Biochemist: Which surface does this nanobody cover on its target, a Hedgehog/Intein (Hint) domain-containing protein from Rhodobacterales?

The target sequence is: MDLETNTAGAAAGGARVDTTQEVTGFCAGTSLMTMDGELPVEHLGAGDRIITRDSGMAVLREVRVRDVELTPIRIKAGSLGHTRPDRDMLIAPDALVHIRDWRAEAMFGARAAMVPARRLIDGEFISPAARTTARVYDLVFDRQHVLYADGLEVASAAV

The starting nanobody is: EVQLVESGGGVVQPGGSLRLSCAASGFTENFFIMYWYRQAAGIERELIARILITGSISYVDSVKGRFTISRDNSENTMYLQMNSLRAEDTGLYYCAKEGVGDIPDGLDIWGQGTLVTVSS

Modelled complex:
């Protein structure tokens, strides 16, 4: 099941059939927390044991790799509370990010929420990067999990 | 049912040292990630160090080389050795662990904090 954001529904005729408008996954160079240490996403493969926020540990079933044209979201280190992420990172615009700082209360009246990265743009600490072609990795499990990507809590591929 | 209790805070001169402890009580379970945070008055809690179940450790730049995290497996206790303390290290120091559970409603488990004051 593709992850479709309710916040991105453009109304221009057949524009919603453009599959390039919803881009998730992990950009090359992103480090994931695993039972074998923190490893770049491009080094992961089926059978790897990944640390998850929601379940402790989960076994990776498949890594899907694709080159896509996207506008990544740049997130400055520390901008999402609790000193997260650990370092400046690039993230796909529709990747779901677990937020649990003041933004969750301000935006949703909740202690925590899962939010597409594009919804977090603030023009100062979280902003769109230049449009580019980048290698993106979908991490597929038996069910969707929340992973630690450069310290940020980000959802894995929809199943 | 798991509780975290910090201790070892106090008043110290600049350049001094303190060793903080975080004792876990309740059922023993695997802790995949444990953290030290600090909070200065009027600002959000800042992550300063973490340790993974694998033994991998990371620090924020502001404490690298001055602070050392360690763990005593036999006592379910985590430590933070703080050397070369500066006035900007003043704050309430917390240990925390990630709660494992449903997202987004999963909760971190936090201690009550131990106060560190670095003053001349």
């Amino acid at each position: 099941m593709d992850l479709e954001t309710n916040t991105a529904g453009a109304a221009a005729g057949g524009a919603r059939v453009d599959t390039t408008q919803e881009v998730t996954g992990f950009c090359a160079g992103t480090s994931l927390m695993t039972m074998d240490g923190e490893l770049p996403v491009e080094h992961l493969g089926a059978g790897d044991r990944i640390i998850t926020r929601d379940s402790g540990m989960a076994v990776l079933r498949e890594v899907r790799v694709r080159d896509v044209e996207l506008t990544p979201i740049r997130i400055k280190a520390g901008s999402l509370g609790h000193t997260r992420p650990d370092r400046d990172m690039l993230i796909a615009p529709d990747a779901l990010v677990h937020i649990r700082d003041w933004r969750a209360e301000a935006m949703f009246g909740a202690r925590a929420a899962m939010v597409p990265a594009r919804r977090l743009i603030d023009g100062e600490f979280i902003s769109p990067a230049a449009r580019t072609t980048a290698r993106v990795y979908d991490l597929v499990f038996d069910r969707q999990h929340v992973l630690y990507a450069d310290g940020l809590e980000v959802a894995s591929a929809a199943v | 049912e798991v509780q975290l209790v910090e201790s070892g805070g106090g008043v110290v001169q600049p350049g001094g040292s303190l060793r903080l402890s975080c004792a876990a009580s309740g059922f023993t379970e695997n802790f995949f990630i444990m953290y030290w945070y600090r909070q200065a008055a009027g600002i959000e809690r800042e992550l300063i160090a973490r340790i993974l179940i694998t033994g991998s450790i990371s620090y924020v730049d502001s404490v690298k080389g001055r602070f050392t995290i360690s763990r005593d497996n036999s006592e379910n206790t985590m430590y933070l050795q703080m050397n070369s303390l500066r006035a900007e290290d003043t704050g309430l120091y917390y240990c925390a662990k990630e709660g494992v559970g449903d997202i987004p409603d999963g909760l971190d488990i936090w201690g009550q904090g131990t106060l560190v004051t670095v003053s001349s």

Structural biologist: The surface in question is a patch of strands and loops, mixing charged and nonpolar side chains. All structures and binding outcomes here come from computed predictions, not measurements. Numbering runs sequentially along each chain, without an antibody scheme.

Biochemist: Round one is G101H, in the binder's CDR3. Describe its predicted binding consequence.

Structural biologist: Decline. Neither the start nor the variant can be placed reliably on the target, so contacts offer no explanation. The start remains the working design, the best so far, on which the next change is made.

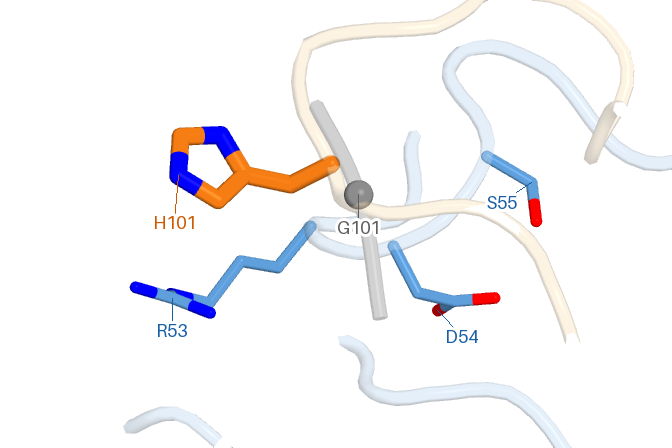
G101H near target R53, D54 and S55, with the old residue gray, the new one orange and target residues blue. In every panel, a dashed line is a polar contact in that particular model; the text goes by what most predictions agree on, which may be fewer bonds.

Biochemist: What's the effect of R50I, in CDR2?

Structural biologist: Negative, by prediction. A long, positively charged side chain becomes a branched nonpolar one, and the binder's position stays uncertain. We keep R50.

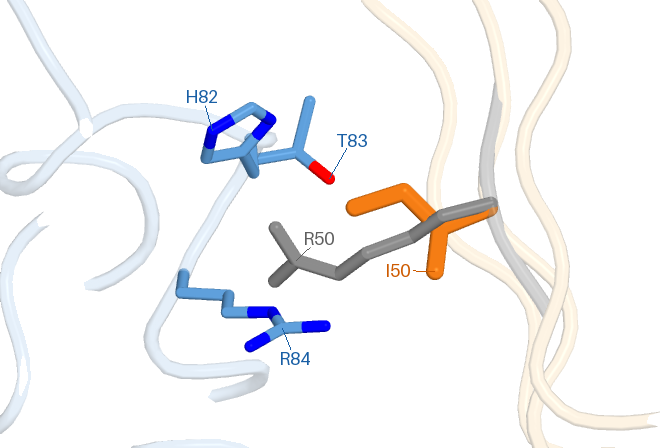
R50I near target H82, T83 and R84, with the old binder laid onto the new pose.

Biochemist: Is the E98V variant, changed in CDR3, a poorer binder than the working design?

Structural biologist: Yes, it is predicted to be poorer. Valine removes a negative charge and shortens the side chain, but with no dependable pose I can't name a lost partner. E98 stays.

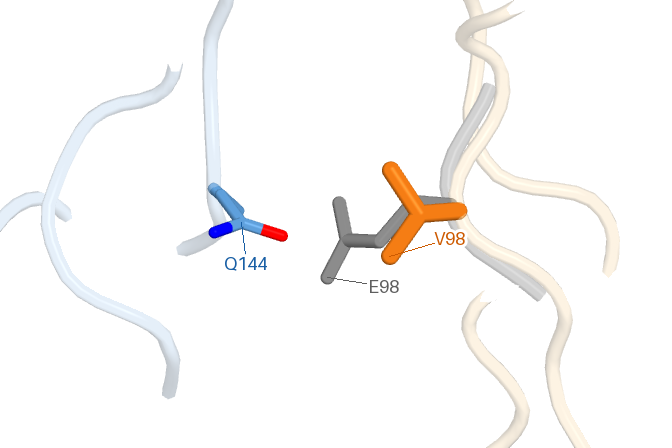
E98V near target Q144, with the old binder laid onto the new pose.

Biochemist: Round four pairs G101Y with D108S in CDR3. A verdict on the modelled consequence?

Structural biologist: Decline. The loop gains an aromatic ring and loses an acid, still without settling on the target. Neither change can be blamed alone, and both are dropped.

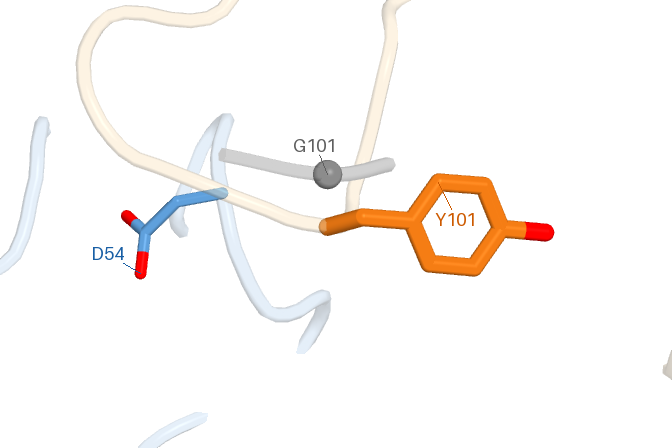
G101Y beside target D54.

Biochemist: What do R50E and G101K together do to binding?

Structural biologist: The computed effect is negative. One reverses a CDR2 charge and the other adds a positive charge to CDR3. The pose remains too uncertain to interpret, and neither is kept.

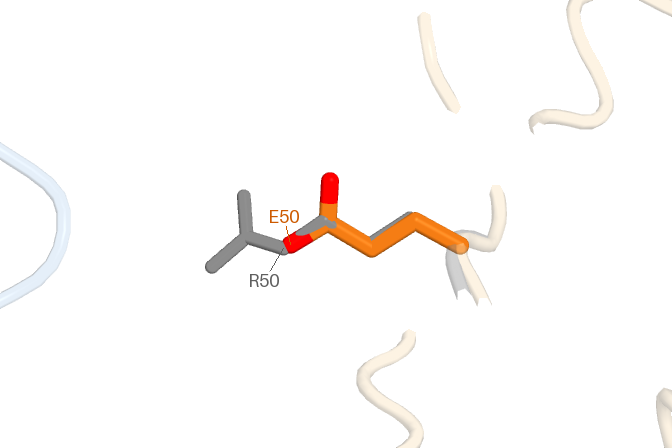
R50E, with the old binder laid onto the new pose and no target residue close enough to draw.

Biochemist: Does L52H in CDR2 with E98L in CDR3 make a poorer binder?

Structural biologist: Yes, poorer in the prediction. One position becomes more polar and the other nonpolar, but there is again no trustworthy interface to read. We stay with the start.

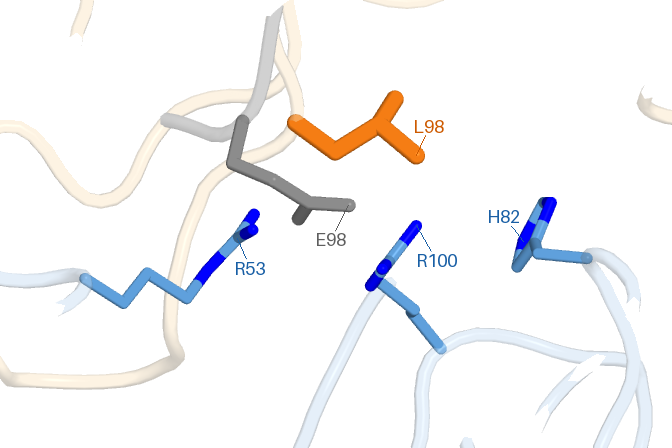
E98L near target R53, H82 and R100, with the old binder laid onto the new pose.

Biochemist: Round seven is G106Y, in CDR3. The predicted consequence?

Structural biologist: Improvement. The previously unsettled binder now takes a defined position, with its new tyrosine lying against target R53 and hydrogen bonding to it. Tyrosine offers a broad ring and a hydroxyl, and replacing glycine may also restrain the loop. This becomes the working design.

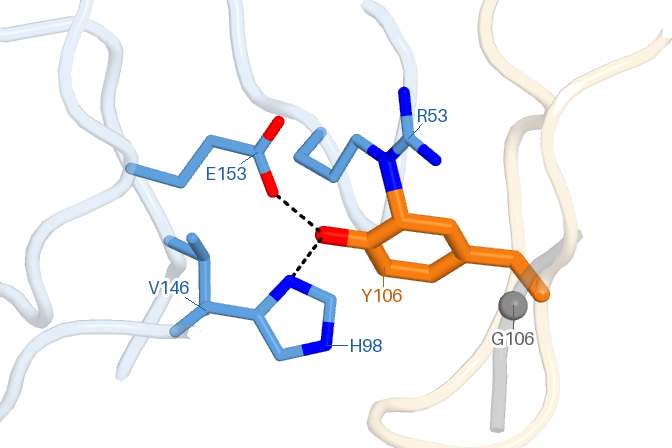
G106Y among target R53, H98, V146 and E153.

Biochemist: What's the effect of G101R on that background?

Structural biologist: Strongly negative, as modelled. Binder G101 makes a backbone-to-backbone hydrogen bond with target D54, and with arginine the whole pose becomes unreliable. Glycine probably permits a close approach or backbone shape that larger residues resist, which would also fit the histidine, tyrosine and lysine variants. G101 stays.

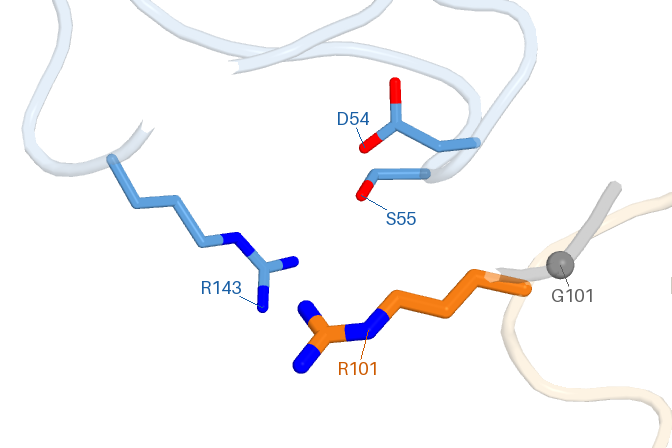
G101R near target D54, S55 and R143, with the variant laid onto the earlier pose.

Biochemist: Is a variant with S58F in CDR2 and G99E in CDR3 a poorer binder?

Structural biologist: No, it is predicted to be better. Binder S58 has no consistent partner, whereas phenylalanine reaches target D86. Binder position 99 goes from grazing target R53 to hydrogen bonding with it through the backbone, so that bond is not a charge pair. Either change may contribute, and both are carried forward.

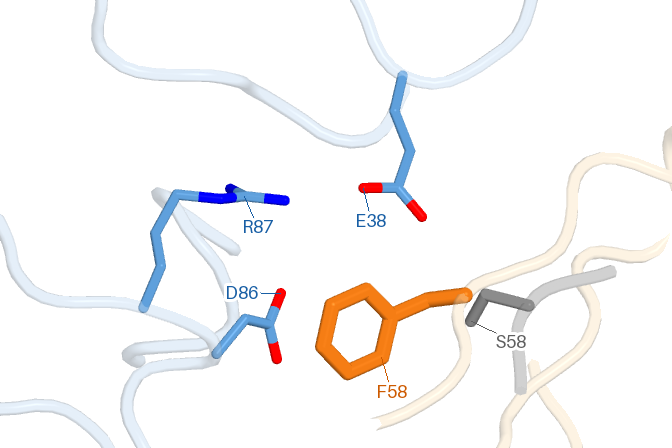
S58F near target E38, D86 and R87.

Biochemist: Round ten is F32E, in CDR1. Sum up the consequence.

Structural biologist: A large predicted decline. Binder F32 rests against target M35, G56 and M57, while glutamate finds no lasting contact. That methionine-rich patch probably offers little to compensate a charge for leaving water. Binder I53 also loses target M35, and binder G101 loses its bond to target D54. The change is dropped.

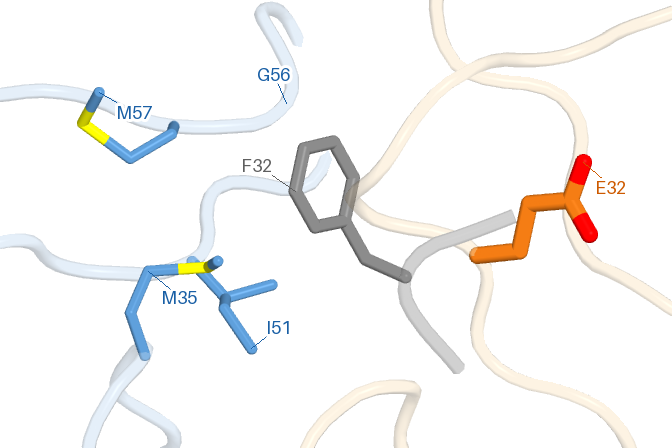
F32E near target M35, I51, G56 and M57.

Biochemist: What's the effect of V100T with Y106D, both in CDR3?

Structural biologist: Positive, by prediction. Valine touches target S55, and the similarly shaped but polar threonine touches both D54 and S55. Binder position 106 gives up packing against target R53 and D54 for a salt bridge with target R100. Binder F32 also gains target I51. The credit can't be divided, and both changes join the working design.

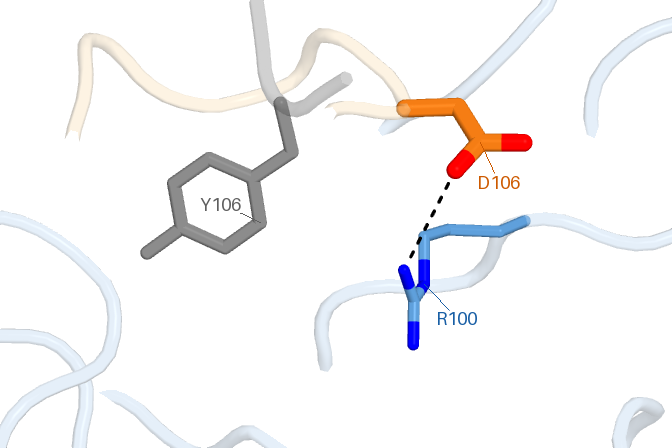
Y106D beside target R100, with the old binder laid onto the new pose.

Biochemist: Is the F58N variant a poorer binder?

Structural biologist: Yes, it is expected to be far poorer. The ring against target D86 is gone, and the binder can no longer be placed with confidence. A broad side chain seems valuable at this CDR2 position, though an earlier design holds a pose with serine, so that contact alone may not explain the drop. F58 stays.

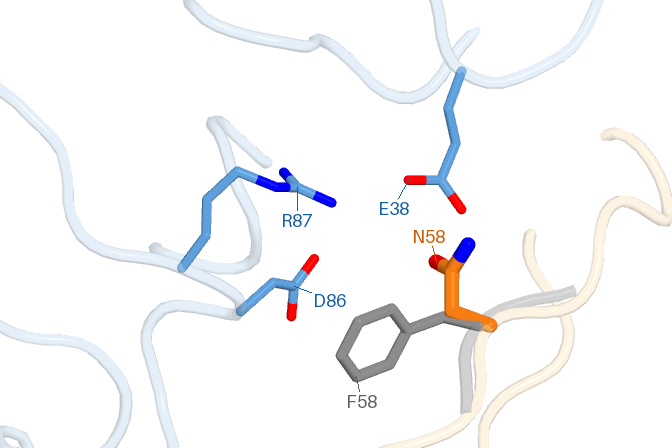
F58N near target E38, D86 and R87, with the variant laid onto the earlier pose.

Biochemist: Round thirteen combines P104D and L107F in CDR3. A verdict on the computed result?

Structural biologist: Decline. Binder P104 sits against target A112 and A113, and its backbone hydrogen bonds to target H98. Aspartate only brushes A112. At binder position 107, phenylalanine skims target R53 just as leucine does. Binder I103 picks up a backbone bond to target H98, but binder E98 loses its salt bridge to target R84. I suspect the missing proline, although the pair doesn't isolate it. Neither is kept.

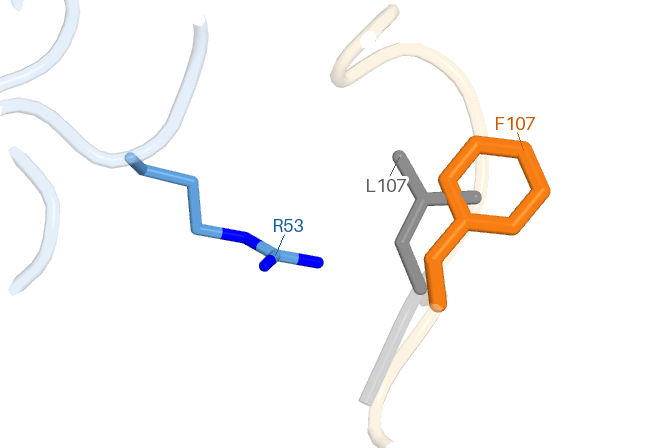
L107F beside target R53.

Biochemist: What's the effect of D106Y with L107E?

Structural biologist: Positive, in the model. The salt bridge to target R100 goes, but tyrosine contacts target R53, D54, H98 and V146 and hydrogen bonds to E153. Binder position 107 turns a glancing contact with target R53 into a backbone hydrogen bond. Elsewhere, binder Y37 gains a hydrogen bond to target H82, while binder L52 and I103 reach target E38 and H145, respectively.

Both changes are kept. Swaps in both directions at position 106 accompany predicted gains, each with a second change, so they don't establish whether tyrosine or aspartate is preferable.

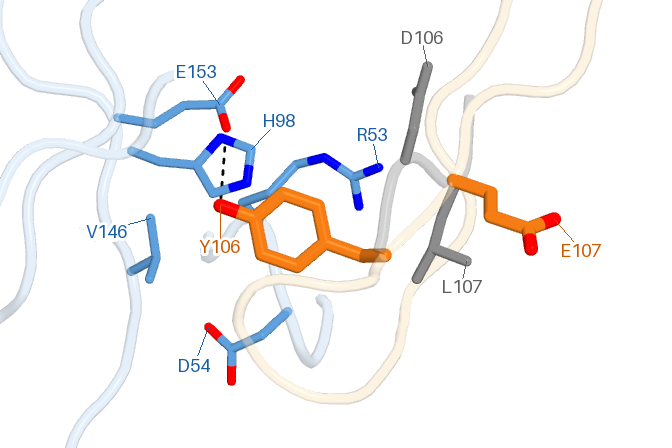
D106Y and L107E near target R53, D54, H98, V146 and E153, with the old binder laid onto the new pose.

Biochemist: Does I103S with P104D, in the same loop, make a poorer binder?

Structural biologist: Yes, far poorer by prediction. Binder I103 nestles against target D54, M114, H145 and V146, and serine holds none of them. Aspartate at 104 trades proline's packing and backbone bond for faint contact with target H98 and A112. Binder E107 gains a salt bridge to target R111, but binder Y37, E99 and T100 each lose an interaction. This stretch apparently needs nonpolar side chains against the target's methionine, valine and alanines. Both changes are dropped.

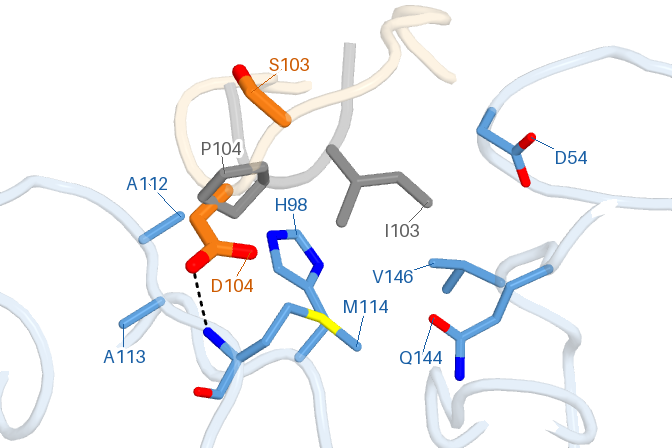
I103S and P104D near target D54, H98, A112, A113, M114 and V146.

Biochemist: Round sixteen is I57T, in CDR2. The predicted consequence?

Structural biologist: Decline. Isoleucine has no regular target contact, and threonine scarcely reaches target E38. However, binder S56 loses its hydrogen bond to E38, binder I103 loses target H145, and binder E107 loses its backbone bond to target R53. The effect looks indirect, perhaps through how isoleucine supports the loop. I57 stays.

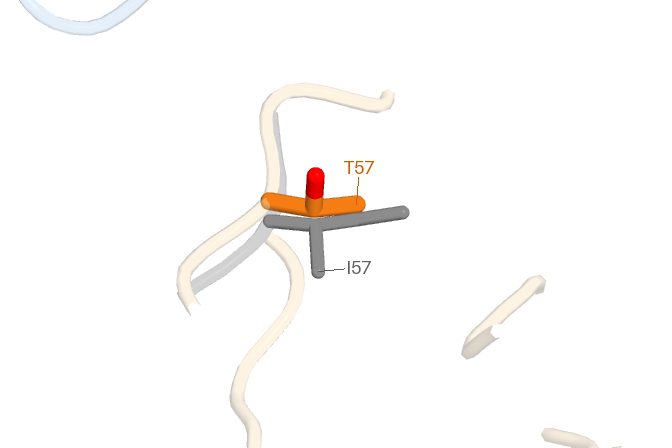
I57T, with no target residue close enough to draw.

Biochemist: What's the effect of F32L, in CDR1?

Structural biologist: Positive, as computed, and it is kept. Leucine retains target M35, I51 and G56 while giving up M57. Unlike glutamate it preserves nonpolar character, and its smaller size may let the binder seat differently. Binder I103 trades target H145 for H98, binder Y106 trades target R53 for R100 and R111, and binder E98 stops packing against target Y148. No single contact clearly explains the gain.

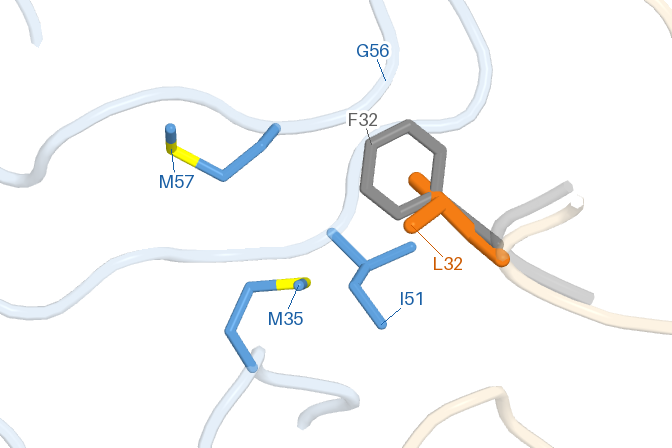
F32L near target M35, I51, G56 and M57.

Biochemist: Which design comes out best overall?

Structural biologist: The one carrying F32L, S58F, G99E, V100T, G106Y and L107E. It has a confidently modelled interface and is predicted to bind far better than the start.

Its sequence is: EVQLVESGGGVVQPGGSLRLSCAASGFTENFLIMYWYRQAAGIERELIARILITGSIFYVDSVKGRFTISRDNSENTMYLQMNSLRAEDTGLYYCAKEETGDIPDYEDIWGQGTLVTVSS

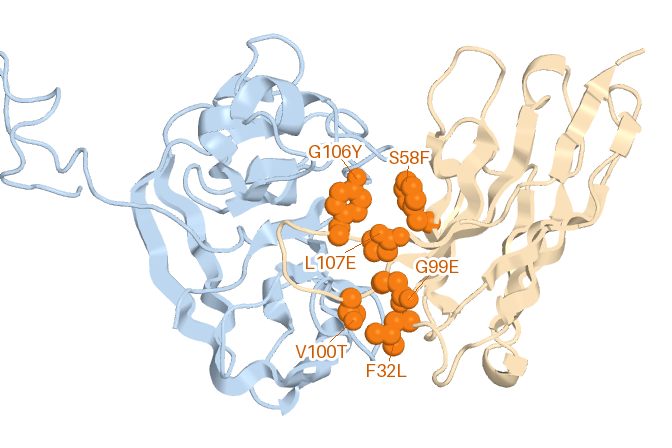
The final complex, with the target pale blue, the binder pale orange and side chains differing from the start as orange spheres.

Biochemist: So what does this target want from a binder?

Structural biologist: The predictions favor nonpolar residues over two patches. Binder L32, I33, L52 and I53 cover the area around target M33, M35 and I51, while binder I103 and P104 cover target A112, A113, M114 and V146. Aromatic rings extend the contact, with binder F58 against target D86 and binder Y106 against target R100, R111 and A112, though aspartate is also workable at 106.

The modelled charges are complementary. Binder E98 forms salt bridges with target R53, R84 and R100, binder D108 with target R53 and R100, and binder R50 with target E38 and D86. Backbone hydrogen bonds from binder E99, G101, P104 and Y106 fasten CDR3 along the surface.

The predictions favor keeping those charged partners, along with glycine at 101 and isoleucine at 57. They argue against bulk at 101, an acid at 32, asparagine in place of the ring at 58, and small polar or acidic replacements for the isoleucine and proline at 103 and 104.